# Nanobody variants against an archaeal HrcA DNA-binding domain protein

The target is an archaeal protein containing the winged helix-turn-helix DNA-binding domain of the transcription repressor HrcA.

Target sequence: MSADKLDQLEPDTSAYKIICHLAFRGSVLKPQEIAEALRENGSTVRARLAELKKQGLVDSRPEGYVAVVTPYDLIMKLYRDLGRR

Starting nanobody, numbered sequentially along the chain: QVQLVESGGGSVQAGGSLRLSCAASGKTEDIIIVGWFRQAPGKEREGVAALIPAVGLTYYADSVKGRFTVSLDNAKNTVYLQMNSLKPEDTALYYCAAGQWPSALLLSERNYHYWGQGTQVTVSA

Predicted complex (target, then binder):
Amino acid sequence: MSADKLDQLEPDTSAYKIICHLAFRGSVLKPQEIAEALRENGSTVRARLAELKKQGLVDSRPEGYVAVVTPYDLIMKLYRDLGRR
Amino acid sequence: QVQLVESGGGSVQAGGSLRLSCAASGKTEDIIIVGWFRQAPGKEREGVAALIPAVGLTYYADSVKGRFTVSLDNAKNTVYLQMNSLKPEDTALYYCAAGQWPSALLLSERNYHYWGQGTQVTVSA
């Protein structure tokens, strides 16, 4: 389920960068914090977070957003992507 | 954002060893992958070693497997490349690099968003 949605993310897109950042930091981050860390536009980050939440890849908390997937899930996605060529 | 400074390069005879260091400063908590690259005269820059600290994953170019080891000292924010059994074909300018999201083969430059200035390694026959 989460692996299917994760595999639909294209590398080097804003959505992919956001999920990597959240998962590897392992903390709850506000959209502004994510935008600053990735040097992305704040409105773009908010839009991508809404999409990622709809897909079940992030969850919202009072303090911000957190990844539902782990760093291991992202590394496994990378290997699956590279195996497909 | 993140600054990388290599050191430890020099001249050595074939069969010798060197340890390169890469000191990281700035927002190092944003870094997911670190790697070493090298560029010999007249050649394209190539990946040598990569490390993803959070999952303990390392990866090496076939030409250096068993001879080179990448490691990290978190307390010093320093990445090392231990180079043993050096050969003349290892002669190159060695670069440290760091990335915020891995999106391609681990030794692909596409994963790396910050680069050091390079340190020269010369291996004489």
């Amino acid at each position: 389920m989460s692996a299917d949605k994760l595999d639909q993310l294209e590398p080097d897109t804003s959505a992919y960068k956001i999920i990597c950042h959240l998962a590897f930091r392992g903390s709850v981050l506000k959209p502004q914090e994510i935008a600053e860390a990735l040097r992305e536009n704040g409105s773009t980050v908010r839009a991508r977070l809404a999409e990622l939440k709809k897909q079940g890849l992030v969850d919202s908390r009072p303090e911000g957003y957190v990844a539902v997937v782990t760093p291991y899930d992202l590394i496994m996605k990378l290997y699956r992507d590279l195996g497909r060529r | 954002q993140v600054q990388l400074v290599e050191s430890g390069g020099g001249s050595v005879q074939a069969g010798g060893s060197l340890r390169l260091s890469c000191a990281a400063s700035g927002k190092t908590e944003d870094i997911i992958i670190v790697g070493w690259f090298r560029q010999a005269p007249g050649k394209e820059r190539e990946g040598v070693a990569a490390l993803i600290p959070a999952v303990g994953l390392t990866y090496y170019a076939d030409s250096v497997k068993g001879r080179f080891t990448v490691s990290l000292d978190n307390a010093k924010n320093t990445v090392y490349l231990q180079m043993n059994s050096l050969k003349p074909e290892d002669t190159a300018l060695y670069y440290c690099a760091a990335g915020q999201w891995p999106s391609a083969l681990l030794l692909s430059e596409r994963n790396y968003h910050y680069w050091g200035q390079g340190t020269q390694v010369t291996v004489s026959a």

All structures and binding changes here are computed predictions, not experimental observations.

## V55A + L105V

This variant ranks far worse than the starting design. Binder Val55 in CDR2 rests against target Pro71, Tyr72 and Ile75, whereas alanine only grazes Ile75. In CDR3, shortening Leu105 to valine nearly removes its contact with target Leu82. Both replacements withdraw hydrophobic surface, so either could be responsible.

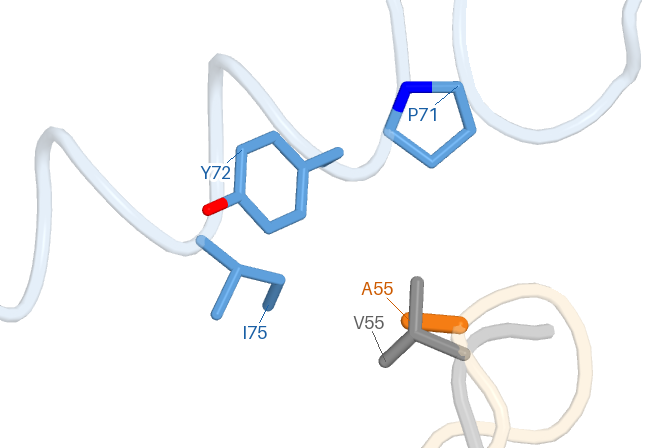
V55A near target Pro71, Tyr72 and Ile75, with the old side chain gray, the new one orange and target residues blue. Here and below, any dashes link polar atoms that lie close in one sampled model; the discussion ignores those that don't recur across predictions.

## I32M + L57E

The modelled interface deteriorates sharply. In CDR1, methionine keeps Ile32's contact with target Phe24 but trades Cys20 for Arg25. In CDR2, Leu57 only brushes target Ile75 and Tyr79, while glutamate lies against Tyr72. Placing a charge beside this largely nonpolar surface may be costly, but the replacements are not tested separately.

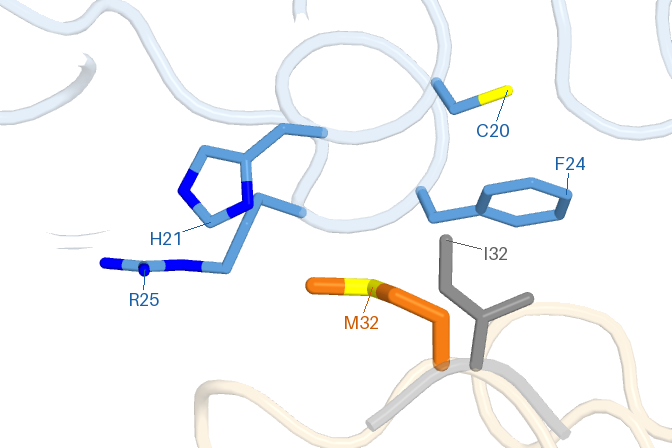
I32M with target Cys20, His21, Phe24 and Arg25.

## P102M + L105W

This pair is predicted to be harmless but brings no gain, so the starting design remains the current lead. Binder Met102 reaches target Cys20, Phe24 and Leu78, and Trp105 extends beyond Leu82 to Ile75, Leu78 and Tyr79. However, Pro102's backbone hydrogen bond to target Tyr16 disappears, and binder Trp101 loses hold of Asp12 and Tyr16. Gains and losses may cancel.

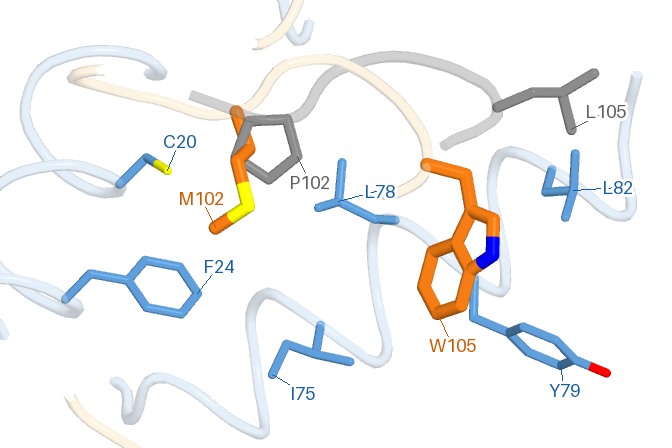
P102M + L105W among target Cys20, Phe24, Ile75, Leu78, Tyr79 and Leu82.

## S103G

The variant ranks far worse than the current lead. Binder Ser103 in CDR3 touches target Pro11 and hydrogen-bonds to Asp12, while glycine merely skims Leu78. Binder Leu105 also leaves target Leu82. A new salt bridge from binder Arg110 to Asp12 evidently fails to compensate in this version of the loop.

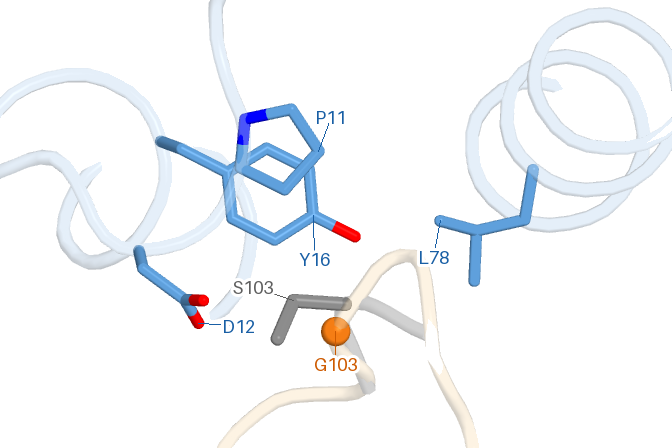
S103G with target Pro11, Asp12, Tyr16 and Leu78.

## I32R

This replacement is predicted to be very harmful. Binder Ile32 sits against target Cys20 and Phe24, but with arginine the nanobody cannot be placed reliably, leaving no new contacts to interpret. A long, charged side chain probably suits this hydrophobic spot poorly.

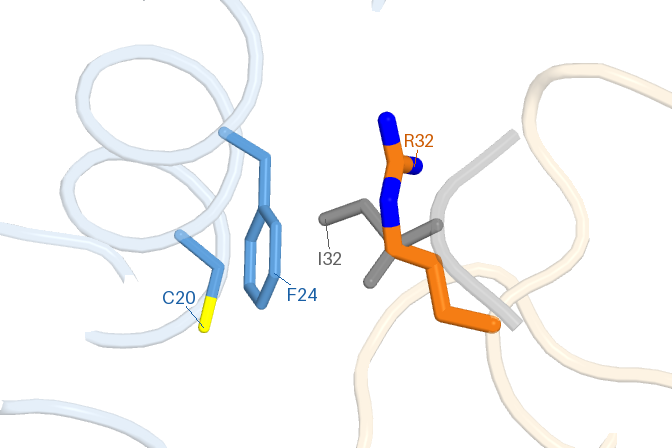
I32R beside target Cys20 and Phe24.

## I32V + P102F

The modelled interface improves, and this variant becomes the current lead. Binder Val32 keeps target Phe24 but releases Cys20. Phe102 lays its ring against Cys20, Phe24 and Leu78 while preserving the backbone hydrogen bond to Tyr16, which Met102 lacked. The smaller valine may make room for the ring, though neither replacement can be credited alone.

Elsewhere, binder Glu29 and Gln100 gain backbone hydrogen bonds to target Arg25 and His21 respectively, and binder Asp30 meets Ala37. Binder Trp101 gives up its hydrogen bond to Asp12.

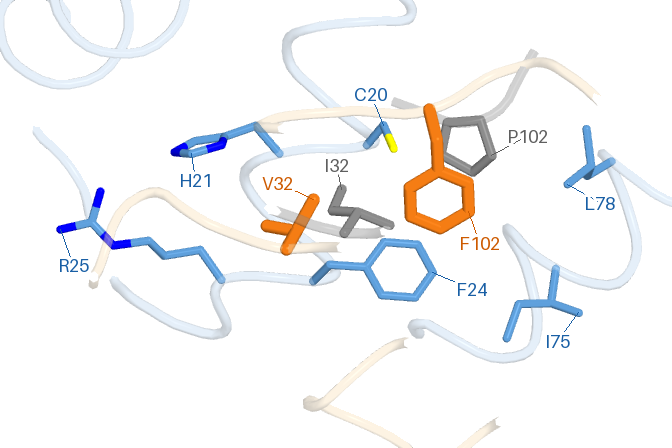
I32V + P102F with target Cys20, His21, Phe24, Arg25, Ile75 and Leu78.

## F102L + Y114R

Against the new lead, this variant ranks far worse. Binder Leu102 retains the backbone bond to target Tyr16 but loses the ring's contacts with Cys20, Phe24 and Leu78. Also in CDR3, Tyr114's hydrogen bond to target Arg39 gives way to a close approach of positive charges. Lost packing and repulsion are both plausible causes.

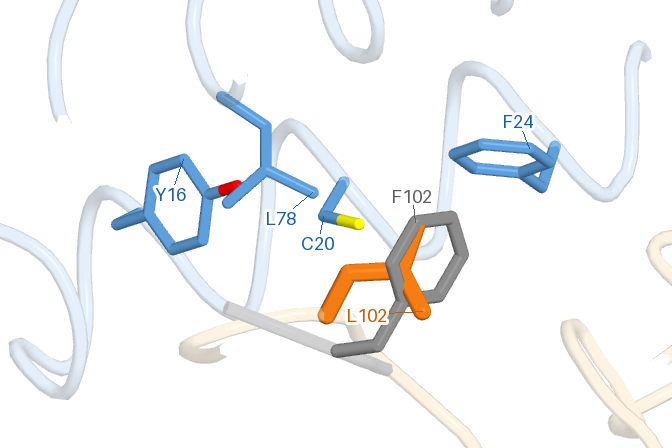
F102L near target Tyr16, Cys20, Phe24 and Leu78.

## V55T

Threonine here is predicted to be harmful. Binder Val55 leans on target Pro71, whereas Thr55 makes only glancing contact with Pro71 and Ile75. The side chains are similar in shape, but threonine swaps a methyl group for a hydroxyl, which suggests that this patch prefers a nonpolar partner.

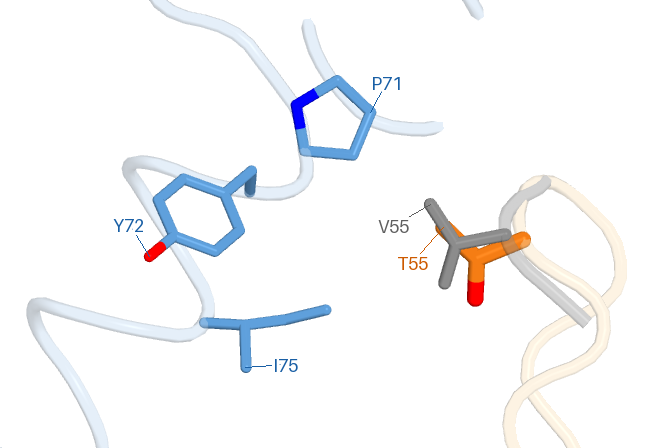
V55T beside target Pro71, Tyr72 and Ile75.

## I52V + V55P

The modelled interface deteriorates markedly. Binder position 52 in CDR2 contacts target Phe24 as either isoleucine or valine, while Pro55 shifts from target Pro71 to Ile75. Proline may also constrain the loop. The weakened hold on Pro71 echoes the alanine and threonine variants, although I52V could contribute.

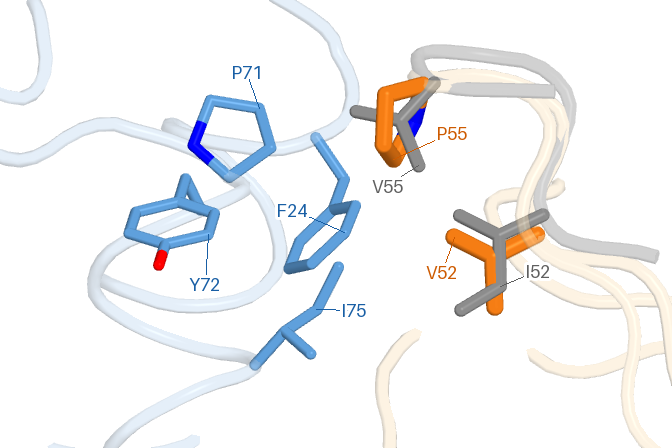
I52V + V55P with target Phe24, Pro71, Tyr72 and Ile75.

## S103G on the Val32, Phe102 background

This time the replacement ranks better, and it joins I32V + P102F in the current lead. Binder Ser103 touches target Pro11 and Tyr16 and hydrogen-bonds to Asp12; glycine loses that bond and only brushes Pro11, Tyr16 and Leu78. Binder Leu105 again leaves target Leu82, but now binder Ala104 settles against Leu78 and Leu82.

Glycine's flexibility may pay off once Phe102 anchors the loop. The same replacement was very harmful in the starting design, so its predicted effect depends on the surrounding sequence.

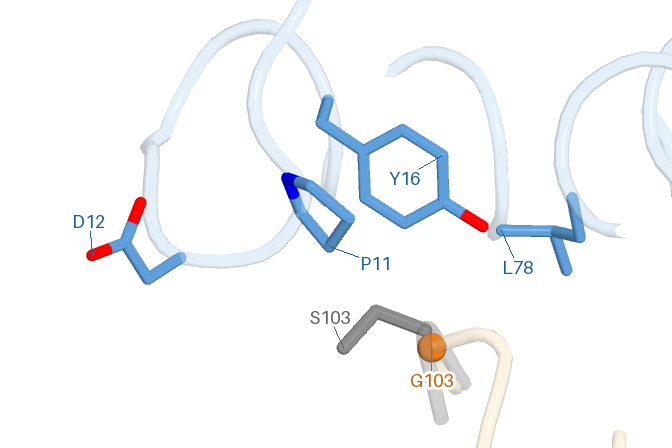
S103G near target Pro11, Asp12, Tyr16 and Leu78.

## D30E + G103R

The variant ranks far below the current lead. In CDR1, the longer glutamate keeps Asp30's contact with target Ala37 but loses its salt bridge to Arg25. Binder Arg103 forms a salt bridge to target Asp12, yet removes glycine's freedom. Either loss could outweigh the new charge pair.

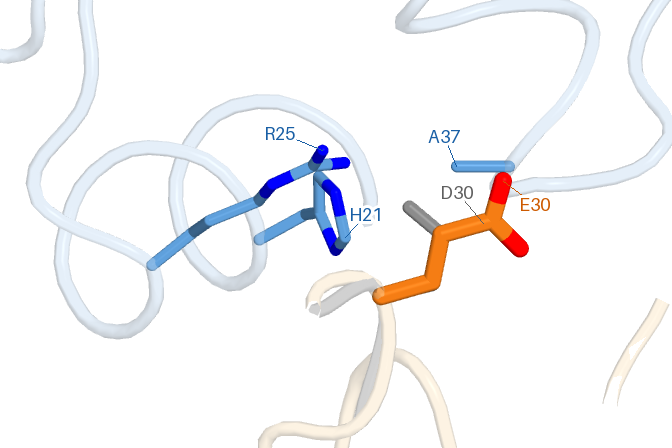
D30E with target His21, Arg25 and Ala37.

## L57M + W101D

Together these replacements are predicted to be strongly harmful. Binder Leu57 hardly reaches target Ile75, whereas Trp101 covers Tyr16, Lys17 and Cys20 on a target helix. The variant has no dependable modelled placement. Exchanging that broad ring for a small, charged aspartate is the likelier cause, though it is not isolated.

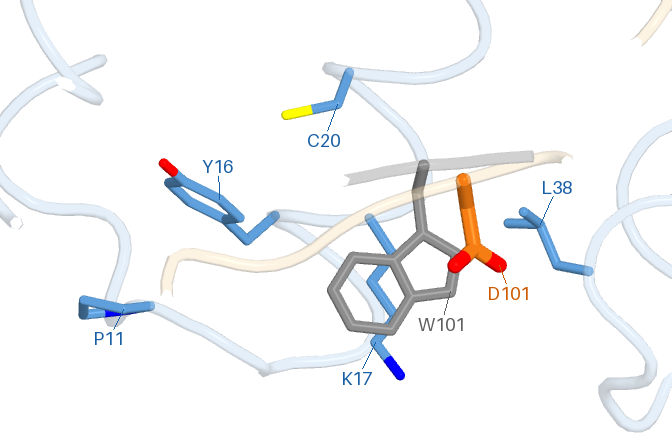
W101D near target Pro11, Tyr16, Lys17, Cys20 and Leu38.

## E29S

The ranking is essentially unchanged, and the lead keeps Glu29. This CDR1 residue lies along target Arg25 and forms a backbone hydrogen bond with it. Serine preserves that bond and adds another hydrogen bond to Arg25, suggesting that the binder needs no negative charge at this position.

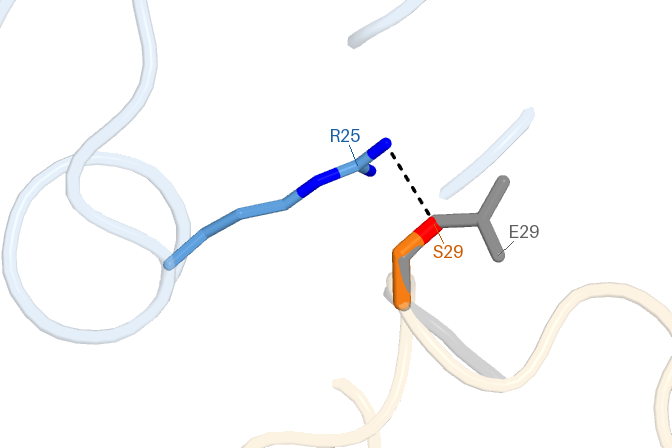
E29S beside target Arg25.

## Y114W

Tryptophan is predicted to be harmless, with no benefit, and is not carried forward. Binder Tyr114 rests against target Arg39, while Trp114 finds no lasting partner. Binder His113 instead hydrogen-bonds to Arg39 and binder Gln100 meets target Leu38, which may offset the loss.

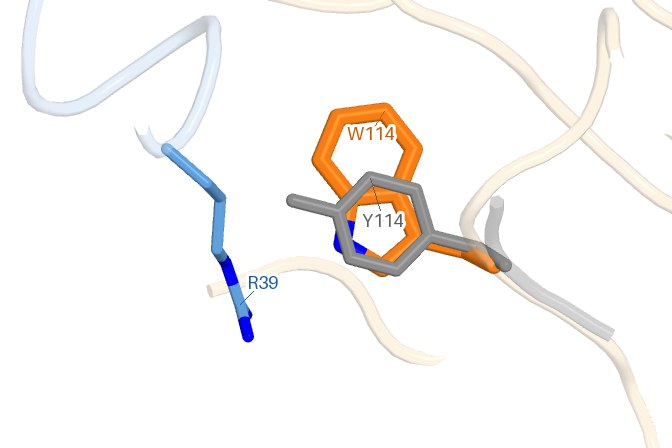
Y114W beside target Arg39.

## D30S + F102W

The modelled interface deteriorates severely. In the lead, binder Asp30 pairs with target Arg25 and Phe102 fits against Cys20, Phe24 and Leu78. The variant's position on the target is too uncertain to give contacts. Serine cannot form the salt bridge and tryptophan may be too bulky, but their effects cannot be separated.

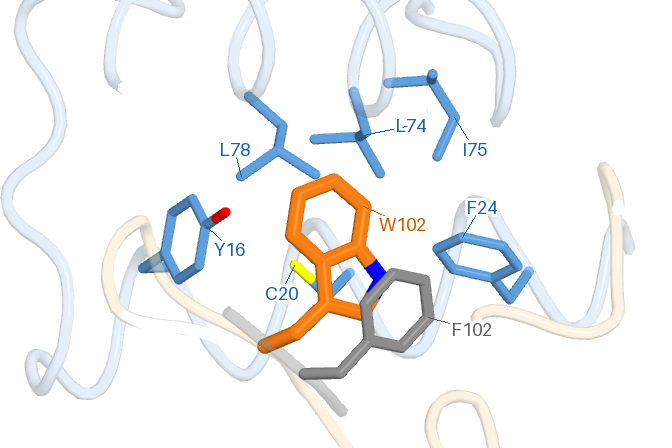
F102W among target Tyr16, Cys20, Phe24, Leu74, Ile75 and Leu78.

## W101Y + F102P

This variant ranks much worse than the current lead. Binder Tyr101 keeps target Tyr16 and Lys17 but, unlike tryptophan, misses Cys20. Pro102 retains the backbone bond and contacts with Cys20 and Phe24, but not Leu78. Binder Ala104 also loses target Leu78 and Leu82, and binder Glu29 loses its backbone bond to Arg25. The smaller side chains seem to loosen the interface beyond their own positions.

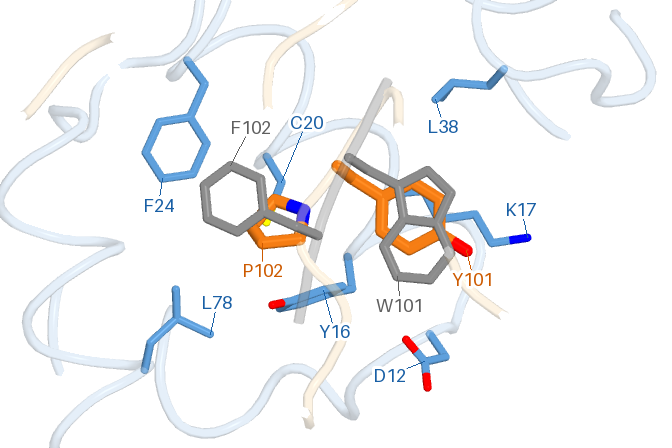
W101Y + F102P with target Asp12, Tyr16, Lys17, Cys20, Phe24, Leu38 and Leu78.

## The resulting design

The best design carries I32V + P102F + S103G. It ranks far better than the start, and its interface is predicted with confidence.

Final sequence: QVQLVESGGGSVQAGGSLRLSCAASGKTEDIVIVGWFRQAPGKEREGVAALIPAVGLTYYADSVKGRFTVSLDNAKNTVYLQMNSLKPEDTALYYCAAGQWFGALLLSERNYHYWGQGTQVTVSA

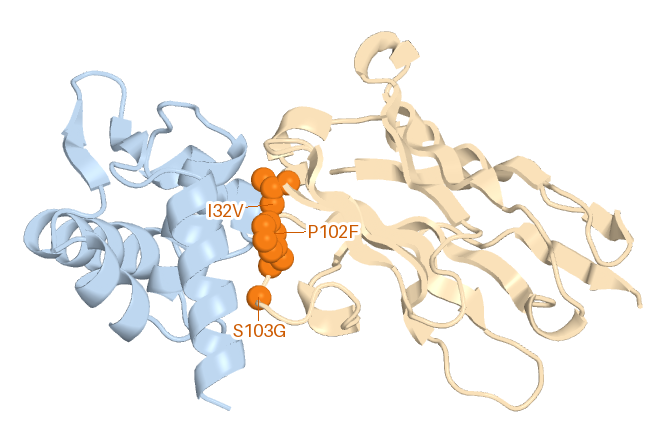
The whole final complex, with the target pale blue, the binder pale orange and side chains that differ from the start as orange spheres.

## What the predictions favor for this target

The predictions favor hydrophobic coverage of the target's helices, led by CDR3. Binder Trp101 supplies a broad ring for target Tyr16, Lys17 and Cys20, while Phe102 spans Cys20, Phe24 and Leu78 and keeps a backbone bond to Tyr16. With Val32 and Phe102 present, glycine is favored at 103, apparently letting Ala104 reach target Leu78 and Leu82.

Around this core, compact nonpolar binder residues fit well: Val32, Ile52 and Ala54 against target Phe24, and Val55 against Pro71. On the polar side, binder Asp30 pairs with target Arg25, and binder Gln100 hydrogen-bonds to His21 and the backbone of Ala37. Binder position 29 tolerates serine, and 114 tolerates tryptophan.

The clearest things to avoid are arginine at binder position 32, threonine at 55, and glycine at 103 in the otherwise unchanged starting design. Paired replacements also argue, less directly, against shrinking Trp101, exchanging Phe102, losing the Asp30 salt bridge, or placing a positive charge beside target Arg39.